# Reading a nanobody–integrase interface one side chain at a time

Our target was an integrase from Oleomonas cavernae, possibly a single domain of it: MQRGDVCARAGHPVTANPYQPNTAAYFQWHADWHDFLARCPKTPQQRQDRSKFEKLATMYRRQASAAALTDTHGEAGR

Our starting binder was this nanobody: QVQLAESGGGLVQPGGSLRLSCSASGGKTRFFFMGWYRQAPGKQRELVASIFGPDRDDTNYADSVKGRFTISRDNVEKRVYLEMNNLKPEDTAVYYCNAVAFFGDYWGQGTQVTVSS

Folding the sequences together gives this model.
Amino acid sequence: MQRGDVCARAGHPVTANPYQPNTAAYFQWHADWHDFLARCPKTPQQRQDRSKFEKLATMYRRQASAAALTDTHGEAGR
Amino acid sequence: QVQLAESGGGLVQPGGSLRLSCSASGGKTRFFFMGWYRQAPGKQRELVASIFGPDRDDTNYADSVKGRFTISRDNVEKRVYLEMNNLKPEDTAVYYCNAVAFFGDYWGQGTQVTVSS
């Protein structure tokens, strides 16, 4: 499974997240996707949304950390 | 399964006012980002106003609407509003509601706002 930042670079939508909801891997994928677009927006709308992407990446990163404390089964890419 | 519906658009004269509403259906989903975007014919979609944060309202506005538009949400966070005052022809566009939750990024179908004499 590809990382969220790789998928964002390739132009895949956030709905391409392959991980099970409520897992650390799911939230890490979302965080990586949004963090990439915050750093490397591709369109003028995405440039206007840089702050949105930064805040969402931070939120998803926090959720990934919280989920990792209770999630011992994931072997999907980190 | 969340669905967003915009309402409140229409035809208005310059200087007039409209209130857009966006309602979410499909349960008690908490949204961390709610925003209004607009797209005029031949132009790219742009952010108009947004609210971020579950515990306080961190609002943001496009420079072109500051002082004229106000974003707000209700106490149960099932609705977001855009109060539009002193409308100008350049505000003519389809307005879209966007809301982001833990497990989804949702968009409405849009509502037309037309400002003309």
């Amino acid at each position: 499974m590809q990382r969220g930042d790789v998928c964002a670079r390739a132009g895949h939508p956030v709905t391409a997240n392959p991980y099970q909801p409520n897992t650390a891997a799911y939230f890490q994928w979302h965080a990586d996707w949004h963090d990439f677009l915050a750093r490397c927006p591709k369109t003028p709308q995405q440039r206007q949304d840089r702050s949105k992407f930064e805040k969402l990446a931070t939120m998803y990163r926090r959720q990934a950390s919280a989920a990792a404390l209770t999630d011992t089964h994931g072997e999907a890419g980190r | 399964q969340v669905q967003l519906a915009e309402s409140g658009g229409g035809l208005v004269q310059p200087g007039g006012s409209l209130r857009l509403s966006c309602s979410a259906s499909g349960g008690k989903t908490r949204f961390f980002f709610m925003g209004w975007y607009r797209q005029a014919p031949g132009k790219q979609r742009e952010l108009v106003a947004s609210i971020f944060g579950p515990d306080r309202d961190d609002t943001n506005y496009a420079d072109s609407v500051k002082g004229r538009f106000t974003i707000s949400r209700d106490n149960v966070e099932k609705r977001v509003y855009l109060e539009m005052n002193n409308l100008k022809p350049e505000d003519t566009a389809v307005y879209y509601c966007n809301a982001v939750a833990f497990f989804g990024d949702y968009w409405g179908q849009g509502t037309q706002v037309t400002v003309s004499s």

The site was mostly helical. One target stretch ran from Pro44 through Lys52, Lys55, Leu56 and Met59 to Gln63, and a neighbouring patch held Pro21, Asn22, Tyr26 and Phe27. The nanobody met it with framework residues and all three CDR loops.

All structures here were computed, and every statement about binding is a prediction from a modelled interface, not a measurement. Numbering is sequential along each chain, with no antibody scheme, and mutations are always in the binder.

## 1. Phe52 to Leu

Changing Phe52 to Leu, in CDR2, made predicted binding much weaker. The ring had rested against target Lys55 and Leu56, and with leucine the complex could not be modelled reliably. Being hydrophobic was apparently not enough; the broad aromatic face may have mattered.

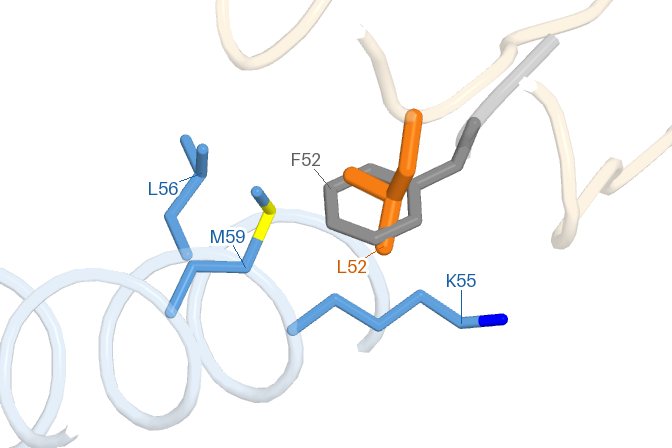
Phe52 to Leu, with the old side chain in gray, the new one in orange, and target Lys55, Leu56 and Met59 in blue. Here and below, any dashes link polar atoms that lie close in one sampled model; the text follows the consensus of the predictions, so the two can differ.

## 2. Asn98 to Gln

For Asn98 to Gln, in CDR3, the predicted effect was negative. Asparagine had hydrogen-bonded to target Lys52. Glutamine offers the same amide one carbon farther out, yet gave no dependable binding geometry, suggesting that reach mattered.

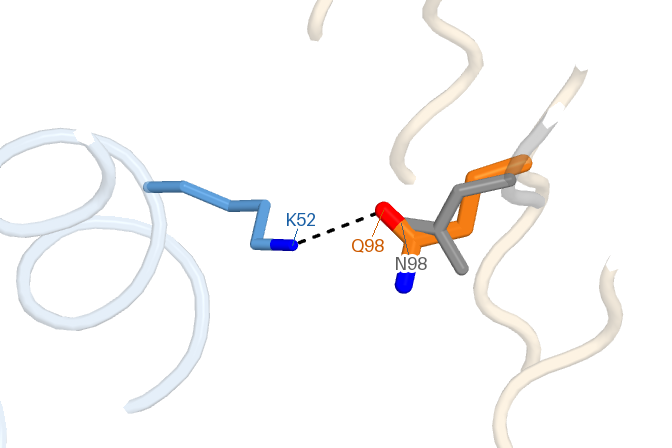
Asn98 to Gln beside target Lys52.

## 3. Val100 to Tyr

Val100 to Tyr, also in CDR3, was predicted to weaken binding. Tyrosine kept valine's contact with target Leu56, added Lys52 and hydrogen-bonded to His34. However, binder Arg45 lost its hydrogen bond to target Gln45, and binder Phe103 left target Phe27. The larger ring may have shifted the whole fit.

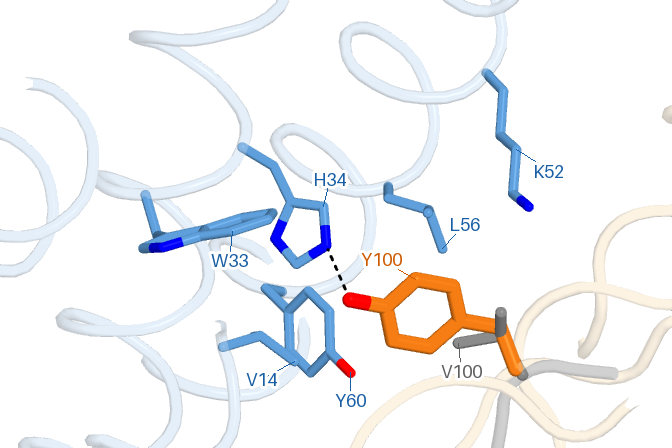
Val100 to Tyr, with nearby target residues including His34, Lys52 and Leu56.

## 4. Phe52 to Asp

With Phe52 to Asp, predicted binding was weaker. A carboxylate might in principle pair with target Lys55, but no convincing pose emerged. Like leucine, aspartate probably could not replace the ring's packing on Lys55 and Leu56.

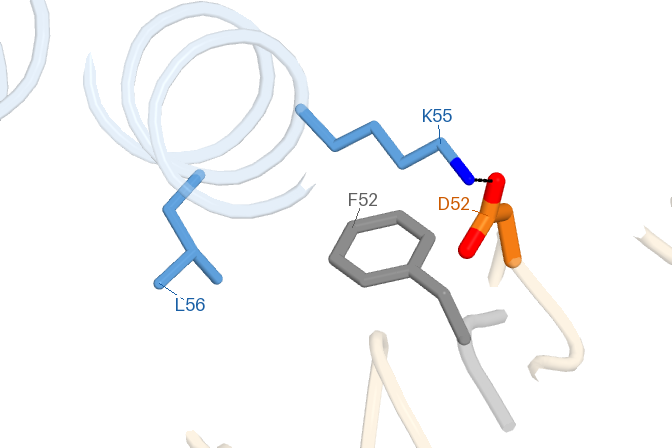
Phe52 to Asp near target Lys55 and Leu56.

## 5. Phe102 to Arg

Phe102 to Arg, in CDR3, was predicted to strengthen binding. Phenylalanine had packed against target Phe27, Met59 and Gln63, with a backbone hydrogen bond to Tyr60. Arginine instead hydrogen-bonded to target Asn22 and Gln63, while binder Phe32 gained contact with Gln63. Its long, polar side chain plausibly suited those two amides. This variant became the running best.

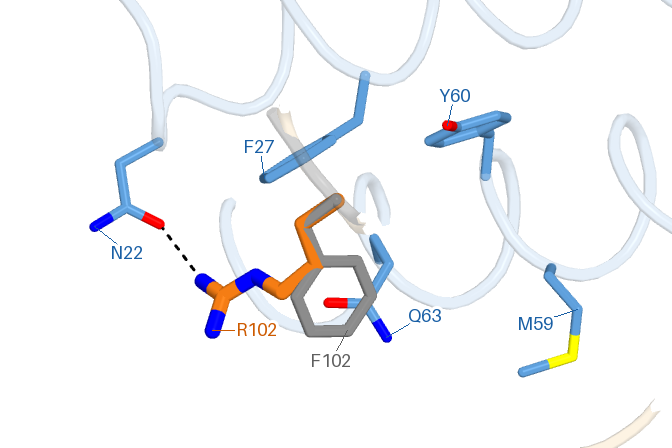
Phe102 to Arg among target Asn22, Phe27, Met59, Tyr60 and Gln63.

## 6. Pro54 to Tyr and Asn98 to Ile

Pro54 to Tyr together with Asn98 to Ile had a strongly negative predicted effect. The CDR2 proline had only grazed target Met59, while Asn98 had made a hydrogen bond to target Lys52 that isoleucine's side chain cannot. The variant's placement was uncertain, and neither mutation could be singled out.

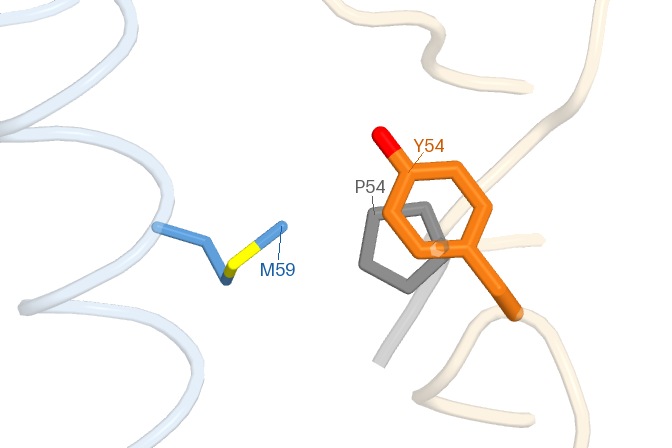
Pro54 to Tyr near target Met59.

## 7. Arg102 to Tyr and Phe103 to Tyr

Predicted binding was weaker after Arg102 to Tyr and Phe103 to Tyr. Tyr102 traded arginine's hydrogen bonds for packing on target Phe27 and Gln63. Tyr103 still lay against target Pro21, Tyr26 and Phe27, and now hydrogen-bonded to Asn22. That new bond apparently did not make up for the changes.

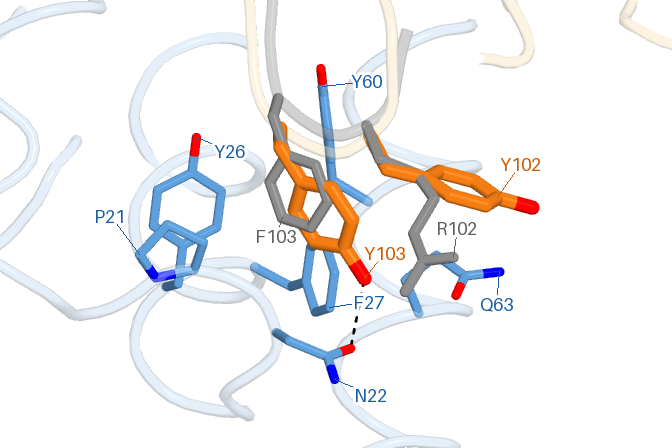
Arg102 to Tyr and Phe103 to Tyr, with target Pro21, Asn22, Tyr26, Phe27 and Gln63.

## 8. Asp58 to Trp and Arg102 to Leu

Combining Asp58 to Trp with Arg102 to Leu was predicted to weaken binding sharply. In CDR2, a salt bridge to target Lys55 gave way to a glancing touch. Leu102 replaced arginine's hydrogen bonds with packing on target Phe27, Met59, Tyr60 and Gln63, plus a backbone bond to Tyr60. Binder Phe32 and Arg45 also lost packing. The missing charge pair was a plausible cause, though it was not tested alone.

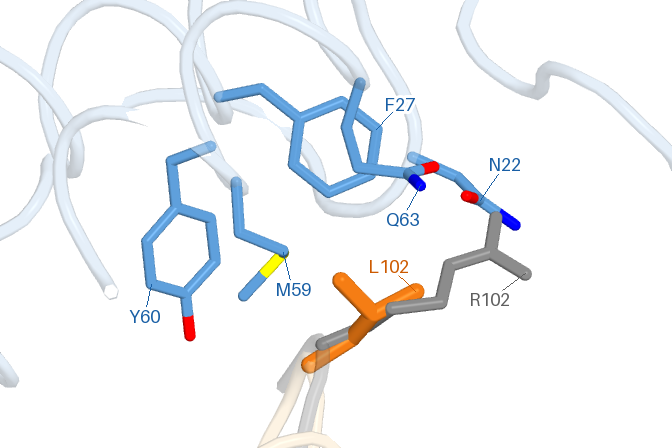
Arg102 to Leu among target Asn22, Phe27, Met59, Tyr60 and Gln63.

## 9. Phe33 to Ile and Arg102 to Gln

The predicted effect of Phe33 to Ile with Arg102 to Gln was strongly negative. The CDR1 ring had lain against target Lys52, and arginine had reached target Asn22 and Gln63. Both replacements were smaller, but without a trustworthy pose we could not say which mattered.

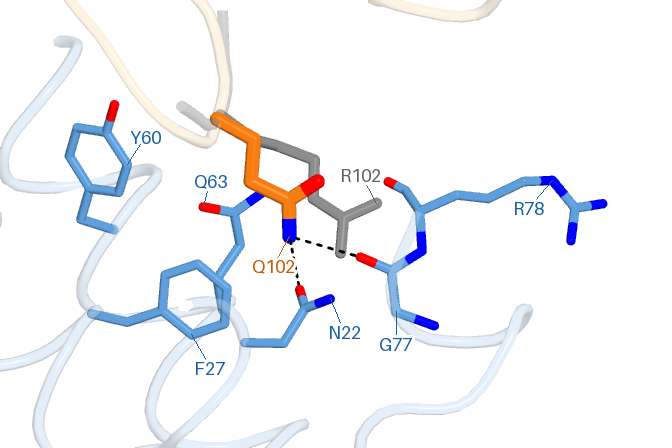
Arg102 to Gln, with target residues including Asn22, Phe27 and Gln63.

## 10. Arg102 to Tyr

On its own, Arg102 to Tyr gave weaker predicted binding. Tyrosine packed on target Phe27 and Gln63 and hydrogen-bonded to Gln63, but lacked arginine's bond to Asn22. This mutation could therefore have contributed to the decline in variant 7.

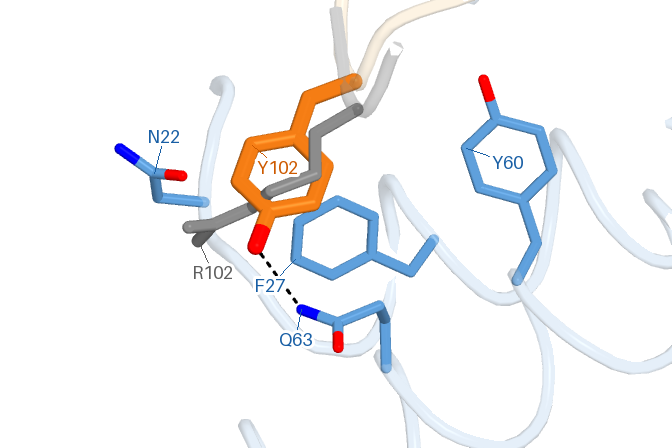
Arg102 to Tyr beside target Asn22, Phe27, Tyr60 and Gln63.

## 11. Arg102 to Ile

Arg102 to Ile was predicted to weaken binding. Isoleucine touched target Phe27 and made a backbone hydrogen bond to Tyr60, but the bonds to Asn22 and Gln63 disappeared, and binder Phe32 left target Leu56. This side chain, branched close to the backbone, may have lacked reach.

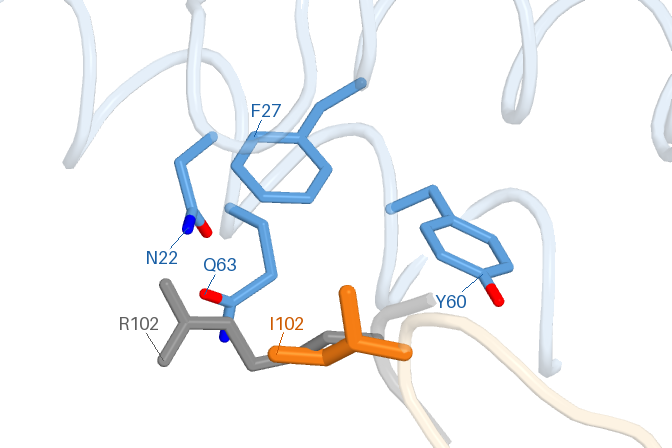
Arg102 to Ile, with target Asn22, Phe27, Tyr60 and Gln63.

## 12. Phe33 to Pro

Phe33 to Pro left predicted binding far weaker, and the model found no reliable arrangement. Proline removed the ring that had covered target Lys52, and it also restricts the backbone. Either could have been responsible.

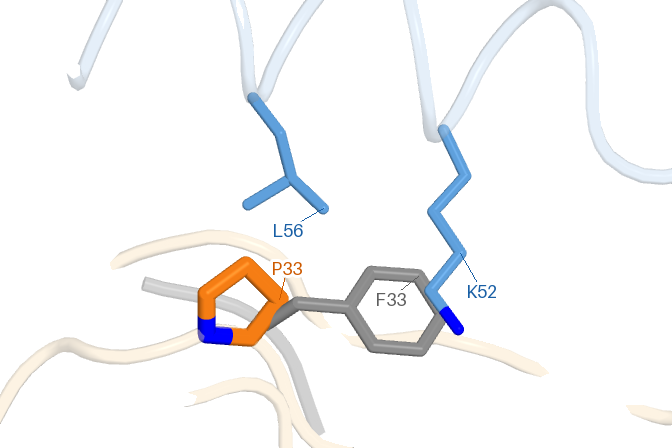
Phe33 to Pro, laid onto the earlier design's pose near target Lys52 and Leu56.

## 13. Asn98 to Arg and Phe103 to Tyr

Asn98 to Arg plus Phe103 to Tyr had a large negative predicted effect, with no credible docking. Arginine put a positive charge where asparagine had bonded to target Lys52, so repulsion was possible. Tyrosine added a hydroxyl to the ring that had faced target Pro21, Asn22, Tyr26 and Phe27. Their effects could not be separated.

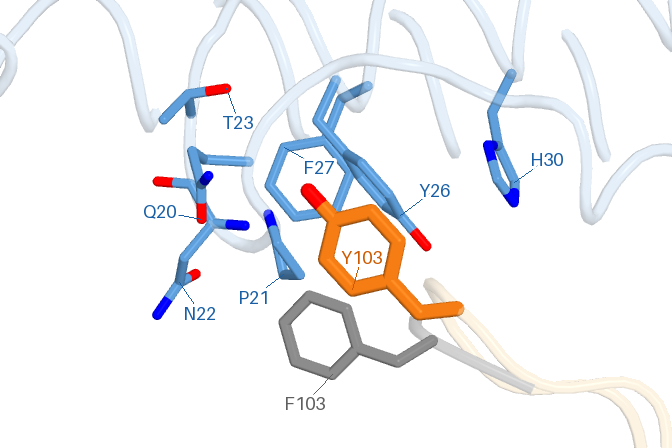
Phe103 to Tyr, laid onto the earlier design's pose, with target residues including Pro21, Asn22, Tyr26 and Phe27.

## 14. Asp55 to Gln and Asp58 to His

With Asp55 to Gln and Asp58 to His, predicted binding was much weaker and the pose unresolved. Binder Asp55 had made no consistent contact, whereas Asp58 had paired with target Lys55. As in variant 8, losing that salt bridge was a suspect, although here two negative charges left CDR2 together.

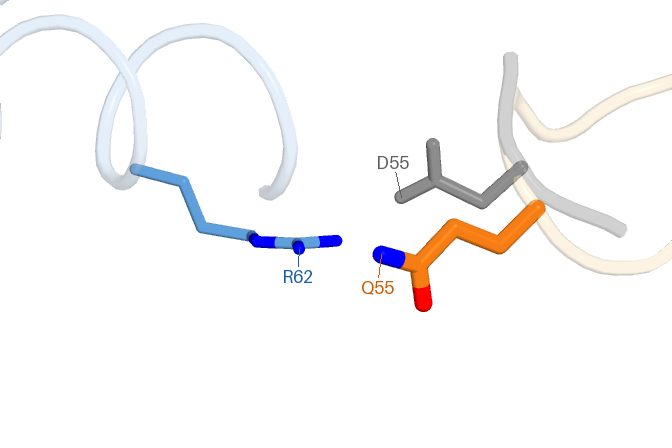
Asp55 to Gln, laid onto the earlier design's pose near target Arg62.

## 15. Arg102 to Val

For Arg102 to Val, the predicted effect was negative. Like isoleucine, valine managed packing on target Phe27 and a backbone bond to Tyr60, probably too little to replace arginine's hydrogen bonds. Binder Arg45 also stopped packing on target Gln45.

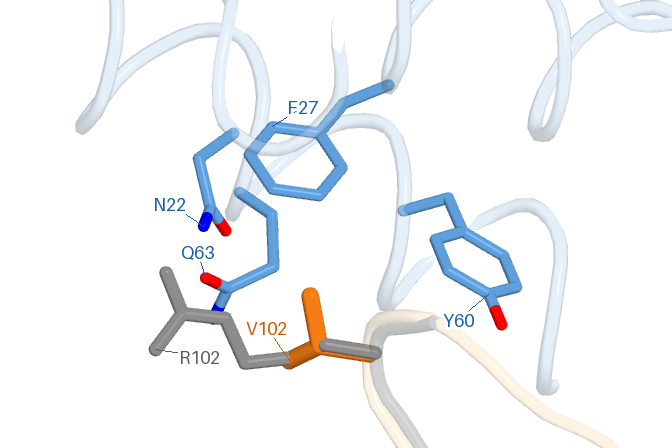
Arg102 to Val beside target Asn22, Phe27, Tyr60 and Gln63.

## 16. Arg102 to Leu and Phe103 to Val

Arg102 to Leu with Phe103 to Val made predicted binding stronger. Leucine gave up arginine's hydrogen bonds and packed on target Phe27, Met59 and Gln63. Valine kept target Pro21 and Tyr26 but released Asn22 and Phe27, while binder Phe32 lost target Leu56, Tyr60 and Gln63. Those losses left the gain hard to explain from contacts. Perhaps the smaller neighbour let leucine settle better, but neither mutation was tested alone. This variant became the running best.

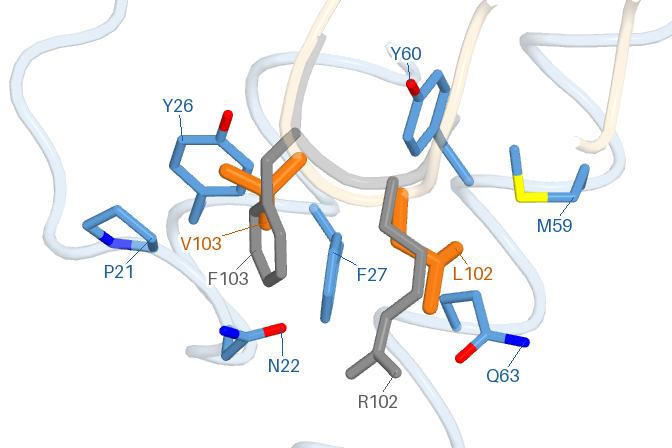
Arg102 to Leu and Phe103 to Val, with target residues including Pro21, Tyr26, Phe27, Met59 and Gln63.

## What the predictions favor

The best design overall was variant 16: QVQLAESGGGLVQPGGSLRLSCSASGGKTRFFFMGWYRQAPGKQRELVASIFGPDRDDTNYADSVKGRFTISRDNVEKRVYLEMNNLKPEDTAVYYCNAVALVGDYWGQGTQVTVSS

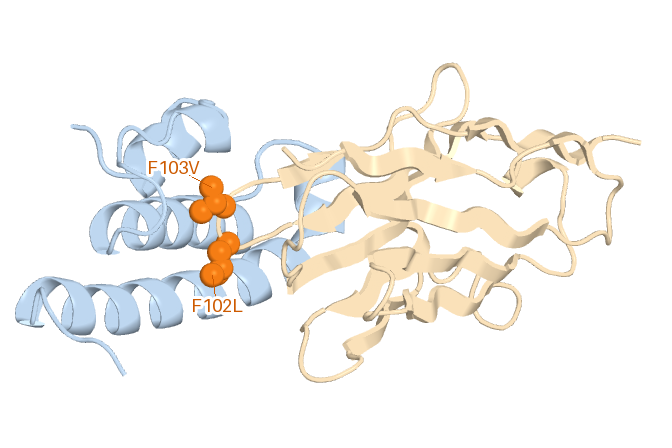
The final complex, with the target pale blue, the binder pale orange and the side chains that differ from the start as orange spheres.

It differed from the start only by Phe102 to Leu and Phe103 to Val. Its predicted binding was much stronger, and its modelled interface was moderately confident.

The predictions favored keeping binder Phe52 over target Lys55 and Leu56, and the acidic Asp58 paired with Lys55. Around target Lys52, they favored the binder's aromatic Phe33 and short, polar Asn98. Compact Val100 suited target Leu56. Binder Phe32, Tyr37, Gln44 and the Ala101 backbone also carried the interface, but were never varied.

At binder positions 102 and 103, the predictions favored leucine and valine together against the target's Phe27, Met59, Pro21 and Tyr26. When Phe103 was retained, arginine at 102 outperformed phenylalanine, tyrosine, isoleucine and valine. They argued against shrinking the rings at 33 and 52, lengthening Asn98 or putting a bulky ring at 100 and, on evidence from paired mutations only, against removing the charge at 58.